Interviewer: How does a small protein grip a surface where oily side chains lie among charges and exposed backbone? Our target is an RCK N-terminal domain-containing protein from Eubacteriales: MPHNIRVAVIGEDEYVPRLVRAILDRQIIPAGNMFLSEQDKAAVEAAAGRGVQLCESSAAAVVNSEIVLVCASRREMGTELAPISQCTRGRTLVTICDSGAVDIAFVKERVVFGTEIIAATIHRGEDGGLYATYAIDDGVRLFLHQPCRDMVDALCR

The starting minibinder, of 64 residues, is: MEEEFLRFYSRMKKAGSPFTEEIEELFAKLERLLERGEEEKYRRRARREYESFREYARYYGIEV

The two are predicted to dock like this:
């Protein structure tokens, strides 16, 4: 293994299958380093046959990972965070949402202290293409910045 | 540990790393912790970043 970055993908948002496929197709991480909850049917289907790790729950996926990608609408982000909120300490949590209302403060109020937070906002450009902007909390370890951006940017391509 | 991190930083800067600005910003944050007398927070952050470097540098093609 050239590197050991493990990633959980959480959520049932419409972007999730696209995110999973983009990360795997671009080989941003080895497929065996991706962790999914078996309960997240769309994510599991998108990764079928690719060699990802299936876990019994979202919390189980999170505790195996350094990077946690959570896709949800503004309305559902709190609901998606709740089951994992107590197991994100020391991990980099990336929220992926089409609303800037899900910002660092929003996430900090909903997860355990010591969670490293990146709030990614997905925008639709004039051409209909997607692009992301990022709010990165002070505590996020430097060497996890680029892997996180690479994966979210891959969703937008 | 801090010395190894500083050597790593110097090597990445010479190699034209795309995250040199982030590293400089991190050093500024660490310096601010020392200026405020928060040595334990400084040591914890430096250790976390050094350990992260050792674990994940290969993502960037850097051998440690």
């Amino acid at each position: 293994m050239p590197h050991n970055i493990r990633v959980a993908v959480i959520g049932e948002d419409e972007y999730v299958p696209r995110l999973v496929r983009a990360i795997l197709d671009r080989q941003i991480i080895p497929a065996g380093n991706m962790f999914l909850s078996e309960q997240d049917k769309a994510a599991v289907e998108a990764a079928a046959g690719r060699g990802v790790q299936l876990c019994e729950s979202s919390a189980a996926a999170v505790v195996n990972s350094e990077i946690v990608l959570v896709c949800a609408s503004r309305r559902e982000m709190g609901t998606e965070l709740a089951p994992i909120s107590q197991c994100t300490r020391g991990r980099t949590l990336v929220t992926i949402c089409d609303s800037g209302a899900v910002d660092i403060a929003f996430v900090k109020e909903r997860v355990v202290f010591g969670t490293e937070i990146i709030a990614a906002t997905i925008h639709r450009g004039e051409d209909g293409g997607l692009y992301a902007t990022y709010a990165i909390d002070d505590g996020v370890r430097l060497f996890l910045h680029q892997p996180c951006r690479d994966m979210v940017d891959a969703l937008c391509r | 540990m801090e010395e190894e991190f500083l050597r790593f930083y110097s090597r990445m800067k010479k190699a034209g790393s795309p995250f040199t600005e982030e590293i400089e910003e991190l050093f500024a944050k660490l310096e601010r912790l020392l200026e405020r007398g928060e040595e334990e927070k400084y040591r914890r952050r430096a250790r976390r970043e050094y350990e992260s470097f050792r674990e994940y540098a290969r993502y960037y093609g850097i051998e440690v």

Designer: Every structure and binding verdict here is computed, not measured. Each round alters the best design so far, the parent sequence, and only improvements carry forward.

Interviewer: Take E22H/L26V/S52A/E55L. On helix 2, E22 pairs with target R149 and L26 has no steady partner; on helix 3, S52 touches target R141 and E55 hydrogen-bonds to target N4. Briefly, the effect on binding?

Designer: A predicted improvement, so all four stay. The pose shifts and the R149 pairing goes, but V26 meets target L142 and F143, A52 adds target L144, and L55 reaches target I5 and E66. More nonpolar contact may help, though no single substitution can claim credit.

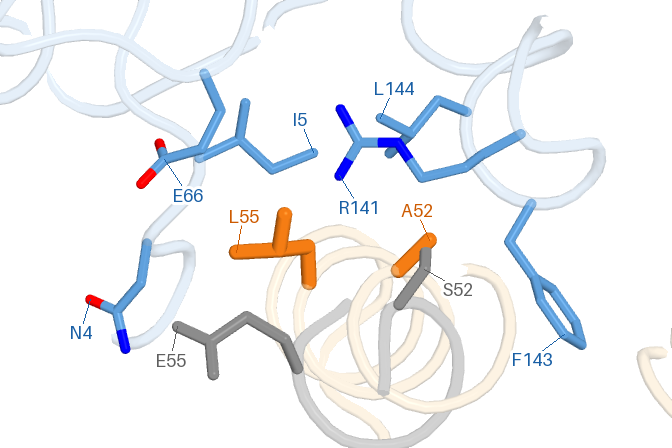
S52A/E55L near target I5, E66, R141 and L144, with old side chains gray, new ones orange and target residues blue. Each close-up shows one of several predicted models, with close polar atoms joined by dashes; the description keeps to bonds found in a majority of the models.

Interviewer: R45Q/R48K/R58P/Y59L alters helix 3. R45 bonds to the target's V140 backbone, R48 pairs with its E116, R58 touches its N4, and Y59 bonds to its D150. Does the binder hold more or less avidly?

Designer: Far less avidly, by prediction, with no reliable placement. Proline may disrupt the helix as polar contacts are lost.

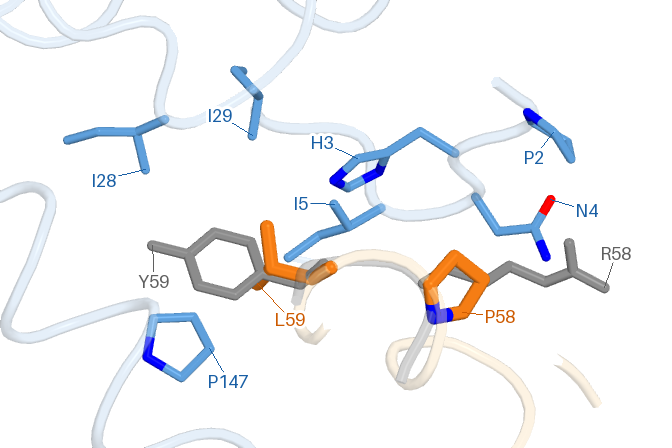
R58P/Y59L near target N4, I5 and I28.

Interviewer: I23 in helix 2 touches target F143, and R48 lies against target R141 as well as E116. Does I23Y/R48W enhance binding?

Designer: No, it reduces predicted binding. Y23 still touches target F143, while W48 lies against target G90, E116 and R141 without a salt bridge. Binder K29 also loses its bridge to target D138, so weaker charge pairing may be responsible.

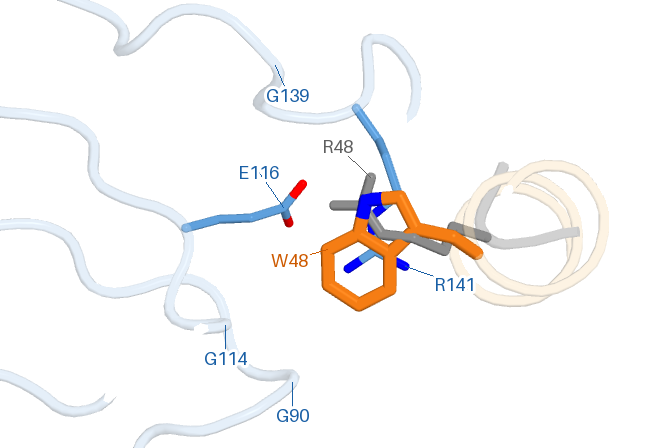
R48W near target G90, E116 and R141.

Interviewer: M12 in helix 1 has no steady target contact, and Y56 in helix 3 touches target F143. Is M12L/Y56F predicted to improve on the parent sequence?

Designer: Yes, an improvement, and both are kept. L12 stays off the target and F56 touches the same ring, so the contacts don't explain the gain.

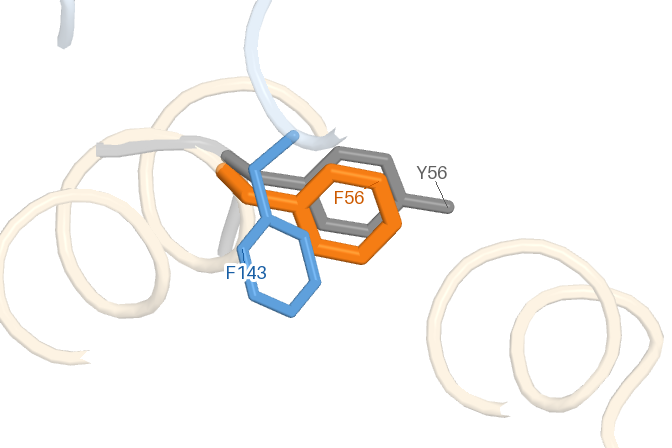
Y56F beside target F143.

Interviewer: With I23P/V26L/R45F/F56Y, would the complex be more or less stable? I23, V26 and F56 touch target F143; R45 bonds to the target backbone at D138 and V140.

Designer: Much less stable in the prediction, with no clear docking. Proline may distort helix 2, and phenylalanine cannot supply arginine's hydrogen bonds.

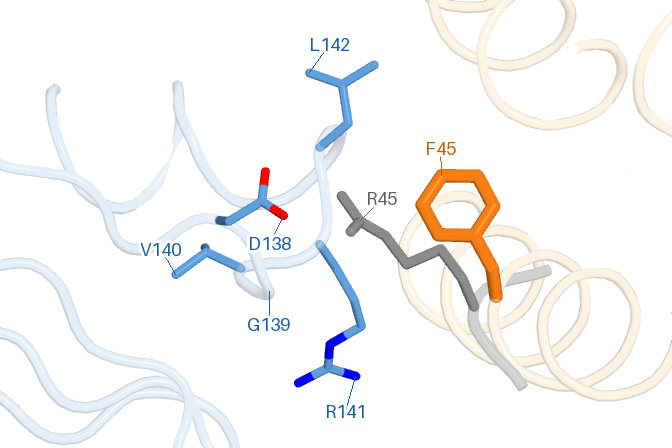
R45F near target D138, G139 and V140.

Interviewer: Binder G61 is a loop residue without a steady target partner. Is binding gained or reduced with G61F?

Designer: Predicted binding is sharply reduced. F61 only grazes target N4, which explains little; perhaps the loop needs glycine's flexibility.

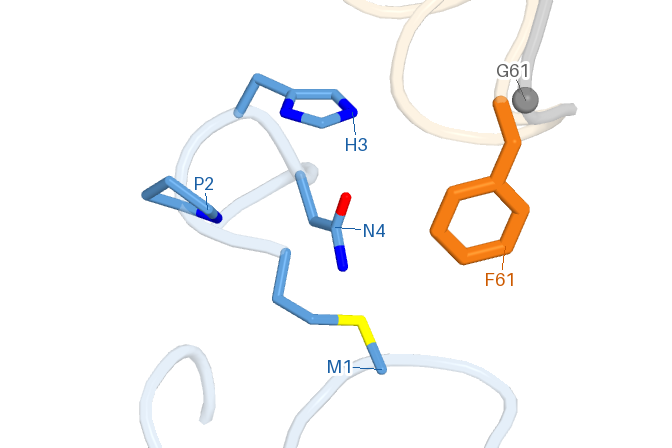
G61F near target H3 and N4.

Interviewer: E25 in helix 2 grazes target L142, R45 holds the target backbone, L55 touches target I5 and E66, and R58 bonds to target H3. E25K/R45F/L55R/R58E, and binding?

Designer: Severely impaired, as modelled, with no settled arrangement. Losing R45 is one suspect, alongside the rearranged charges.

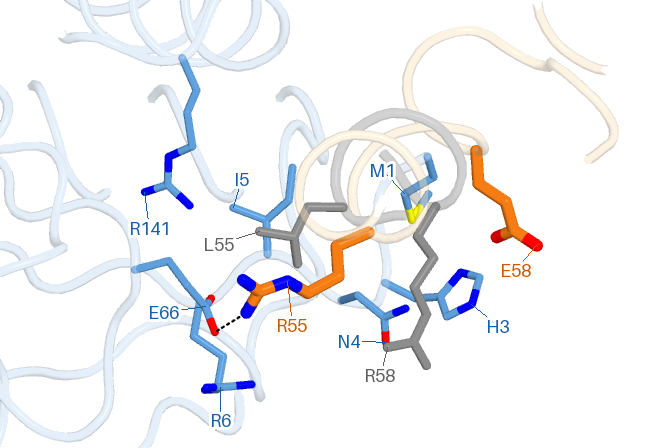
L55R/R58E near target H3, I5 and E66.

Interviewer: R48 pairs with target E116, while Y59 rests on target I5, I28 and P147 and bonds to D150. After R48Y/Y59M, is binding more or less avid?

Designer: Much less avid, it seems; the computed placement is uncertain. Removing a salt bridge and a well-seated ring together could account for that.

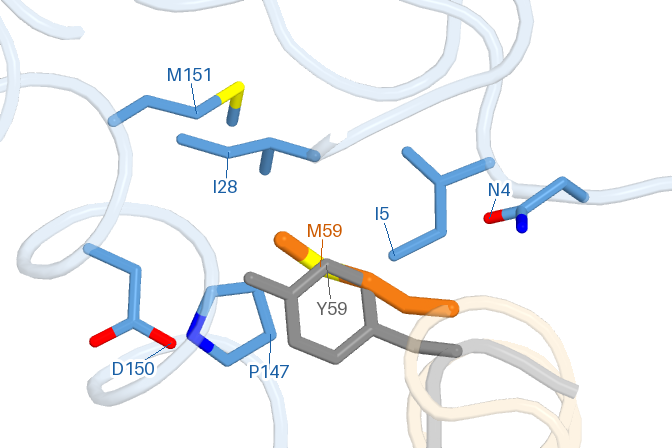
Y59M near target I5, I28, P147 and D150.

Interviewer: K14A/E21P/R45Y/E51R spans all three helices, but of these residues only R45 steadily contacts the target, through its backbone. Does this enhance binding?

Designer: No, predicted binding falls steeply, and no dependable complex emerges. The lost arginine or a proline in helix 2 could be responsible.

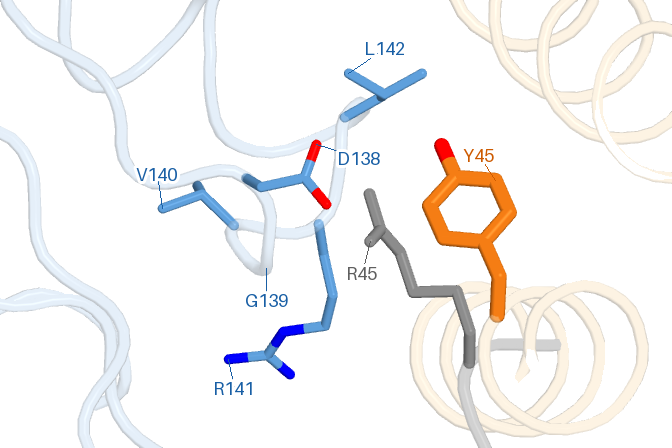
R45Y near target D138 and V140.

Interviewer: One turn along from R45 and its backbone bonds, binder E49 bonds to the backbone of target L142 and F143. Is R45E/E49V an improvement on the parent sequence?

Designer: No, a large predicted step backward, without a trustworthy fit. Arginine donates hydrogen bonds to backbone carbonyls and glutamate accepts them from backbone amides; both grips probably disappear.

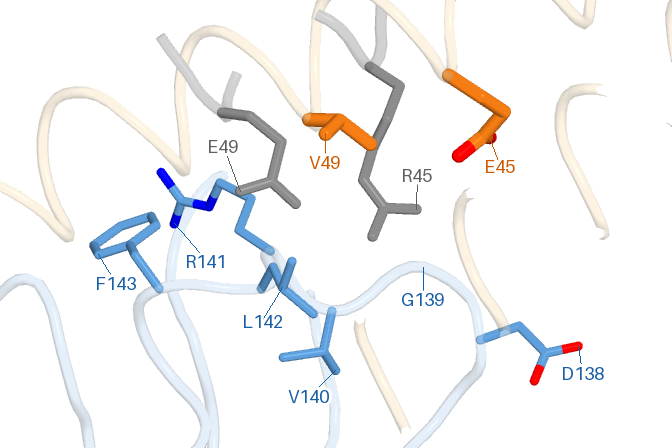
R45E/E49V near target D138, V140, L142 and F143.

Interviewer: K29 in helix 2 pairs with target D138 and touches L142, while G61 has no steady partner. Would K29R/G61I make the complex more or less stable?

Designer: Far less stable, as computed. Neither new residue holds the target. The lost bridge may matter, and so may replacing that glycine again.

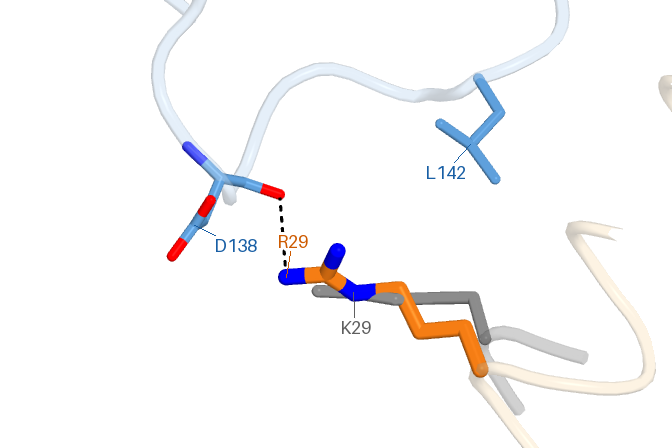
K29R near target D138 and L142.

Interviewer: F5 in helix 1 touches target F143; R45, R58 and Y59 bond to target D138 and V140, H3, and D150, respectively. Is binding gained or reduced with F5M/R45F/R58D/Y59F?

Designer: Greatly reduced, by prediction. D58 bonds to target N4 and F59 finds a nonpolar patch, but M5 and F45 only brush the target, and K29 loses its bridge. The missing R45 bonds are a plausible cause.

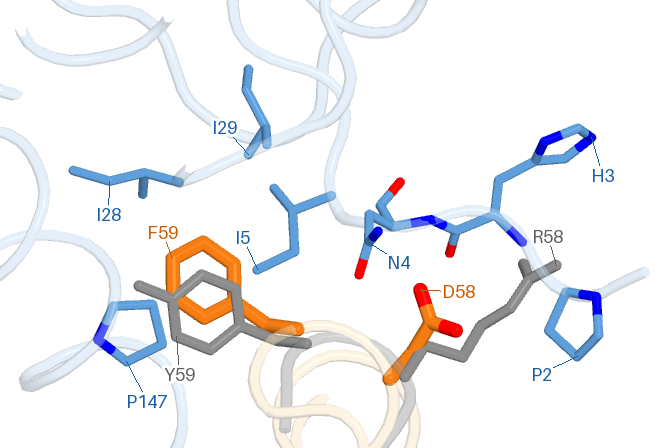
R58D/Y59F near target H3, N4, I28 and I29.

Interviewer: E25 grazes target L142, R48 pairs with target E116, E49 holds the target backbone, and F56 touches target F143. What does E25R/R48P/E49S/F56A do to binding?

Designer: It badly impairs modelled binding, leaving no convincing placement. A mid-helix proline and shortened side chains probably undermine helix 3's binding face.

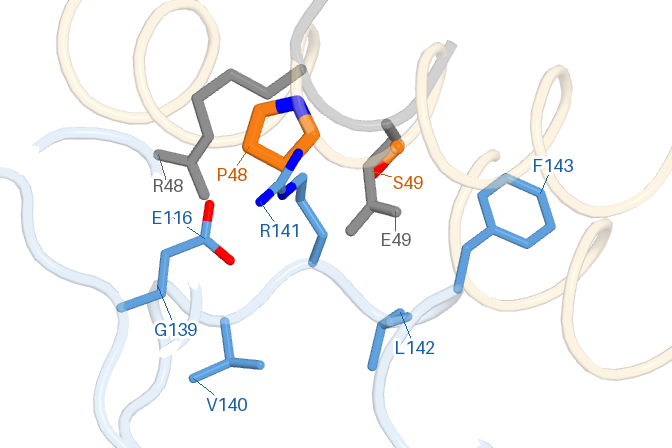
R48P/E49S laid onto the earlier design's pose, near target E116, R141 and L142.

Interviewer: R48W/E49M replaces just that salt-bridging arginine and backbone-binding glutamate. More or less avid?

Designer: Far less avid, the prediction suggests, with the docking unresolved. Neither replacement is charged, so those polar links are probably lost.

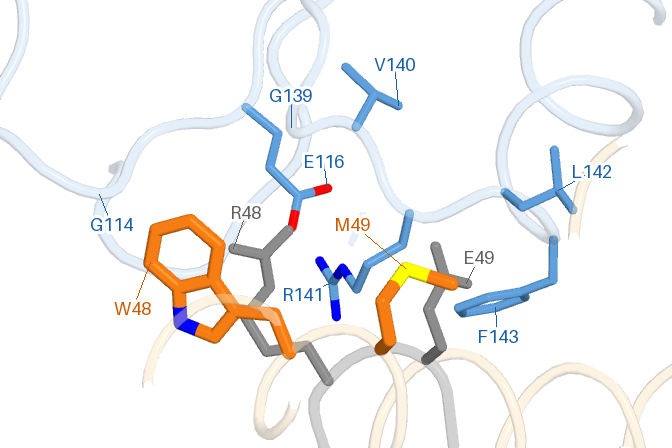
R48W/E49M near target E116, R141, L142 and F143.

Interviewer: H22 in helix 2 only brushes target Q146. Does H22V enhance binding?

Designer: Yes, it enhances predicted binding and joins the parent sequence. V22 nestles against target L142 and F143, which likely suit a compact nonpolar side chain better than histidine.

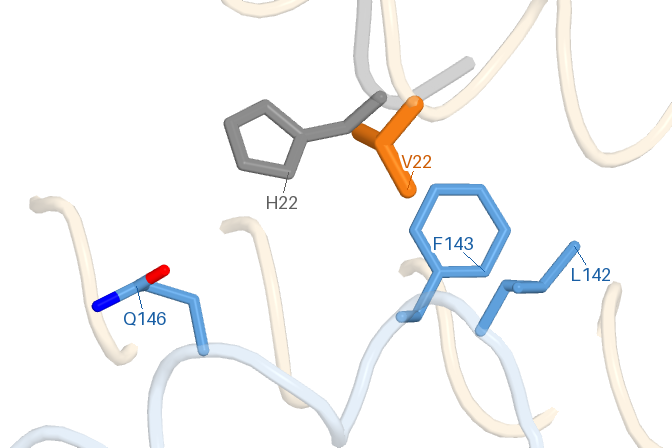
H22V near target L142, F143 and Q146.

Interviewer: F5 and I23 touch target F143, E25 grazes target L142, and Y59 bonds to target D150. Is F5M/I23F/E25Q/Y59F an improvement?

Designer: Yes, a predicted improvement, and all four carry forward. M5, F23 and Q25 keep those partners. F59 gives up the hydrogen bond but adds target I29, while binder Y60 now bonds to D150 and joins F56 against target P147. Broader packing may explain it. F5M and Y59F are evidently tolerable here, pointing suspicion for their earlier setback toward R45F or R58D.

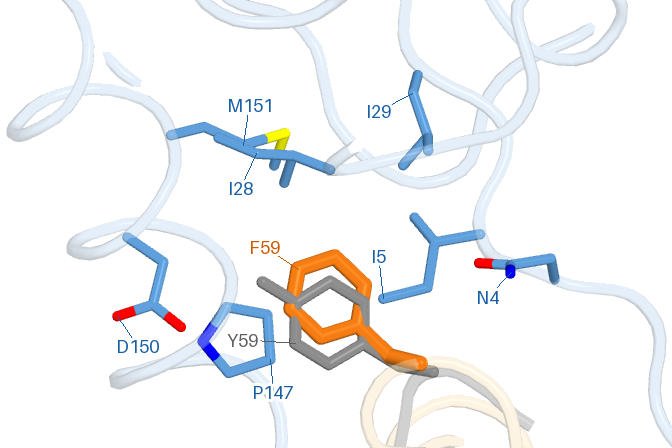
Y59F near target I5, I28, I29 and P147.

Interviewer: V26 touches target L142 and F143, A52 target R141 and L144, L55 target I5 and E66, and R58 target N4. Would V26L/A52S/L55R/R58E make the complex more or less stable?

Designer: Much less stable, as predicted. Yet L26 and S52 keep those partners, R55 forms a salt bridge with target E66, and E58 bonds to the target backbone at H3 and N4. The contacts don't explain the drop; burying polar groups may cost more than their bonds repay.

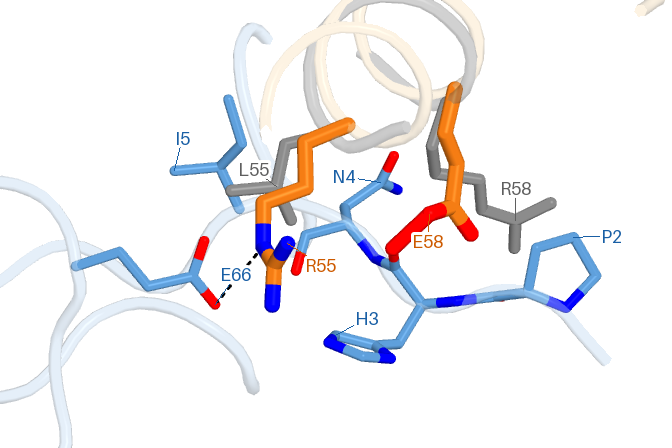
L55R/R58E near target H3, N4, I5 and E66.

Interviewer: Which design comes out best?

Designer: The one carrying F5M/M12L/E22V/I23F/E25Q/L26V/S52A/E55L/Y56F/Y59F, predicted to bind far better than the start: MEEEMLRFYSRLKKAGSPFTEVFEQVFAKLERLLERGEEEKYRRRARREYEAFRLFARFYGIEV

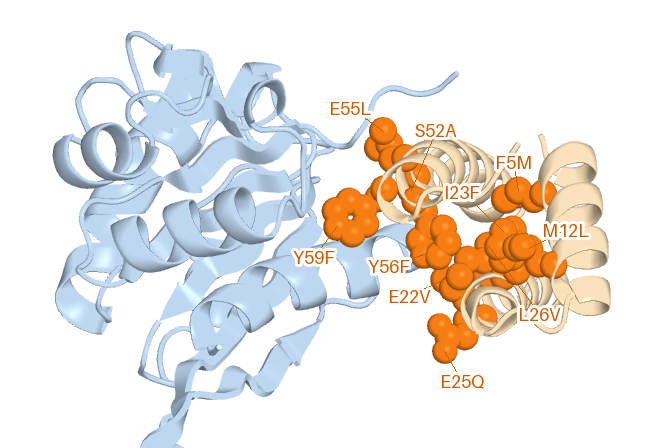
The final complex, with the target pale blue, the binder pale orange and side chains that differ from the start as orange spheres.

Interviewer: So what does this target want from a binder?

Designer: The predictions favor a nonpolar cradle around target F143, built from binder M5, V22, F23, V26, F53 and F56, with both valines also covering target L142. Along helix 3, they favor small A52, nonpolar L55, and an aromatic ring at 59 against target I5, I28, I29 and P147.

They also favor keeping the polar anchors: binder R45 and E49 on the target backbone, and K29, R48 and Y60 paired with target D138, E116 and D150, respectively. They disfavor replacing those charged anchors, putting proline in the helices, or adding bulk at binder G61. Most substitutions come in groups, so the clearest single-position preferences are valine over histidine at 22 and glycine over phenylalanine at 61.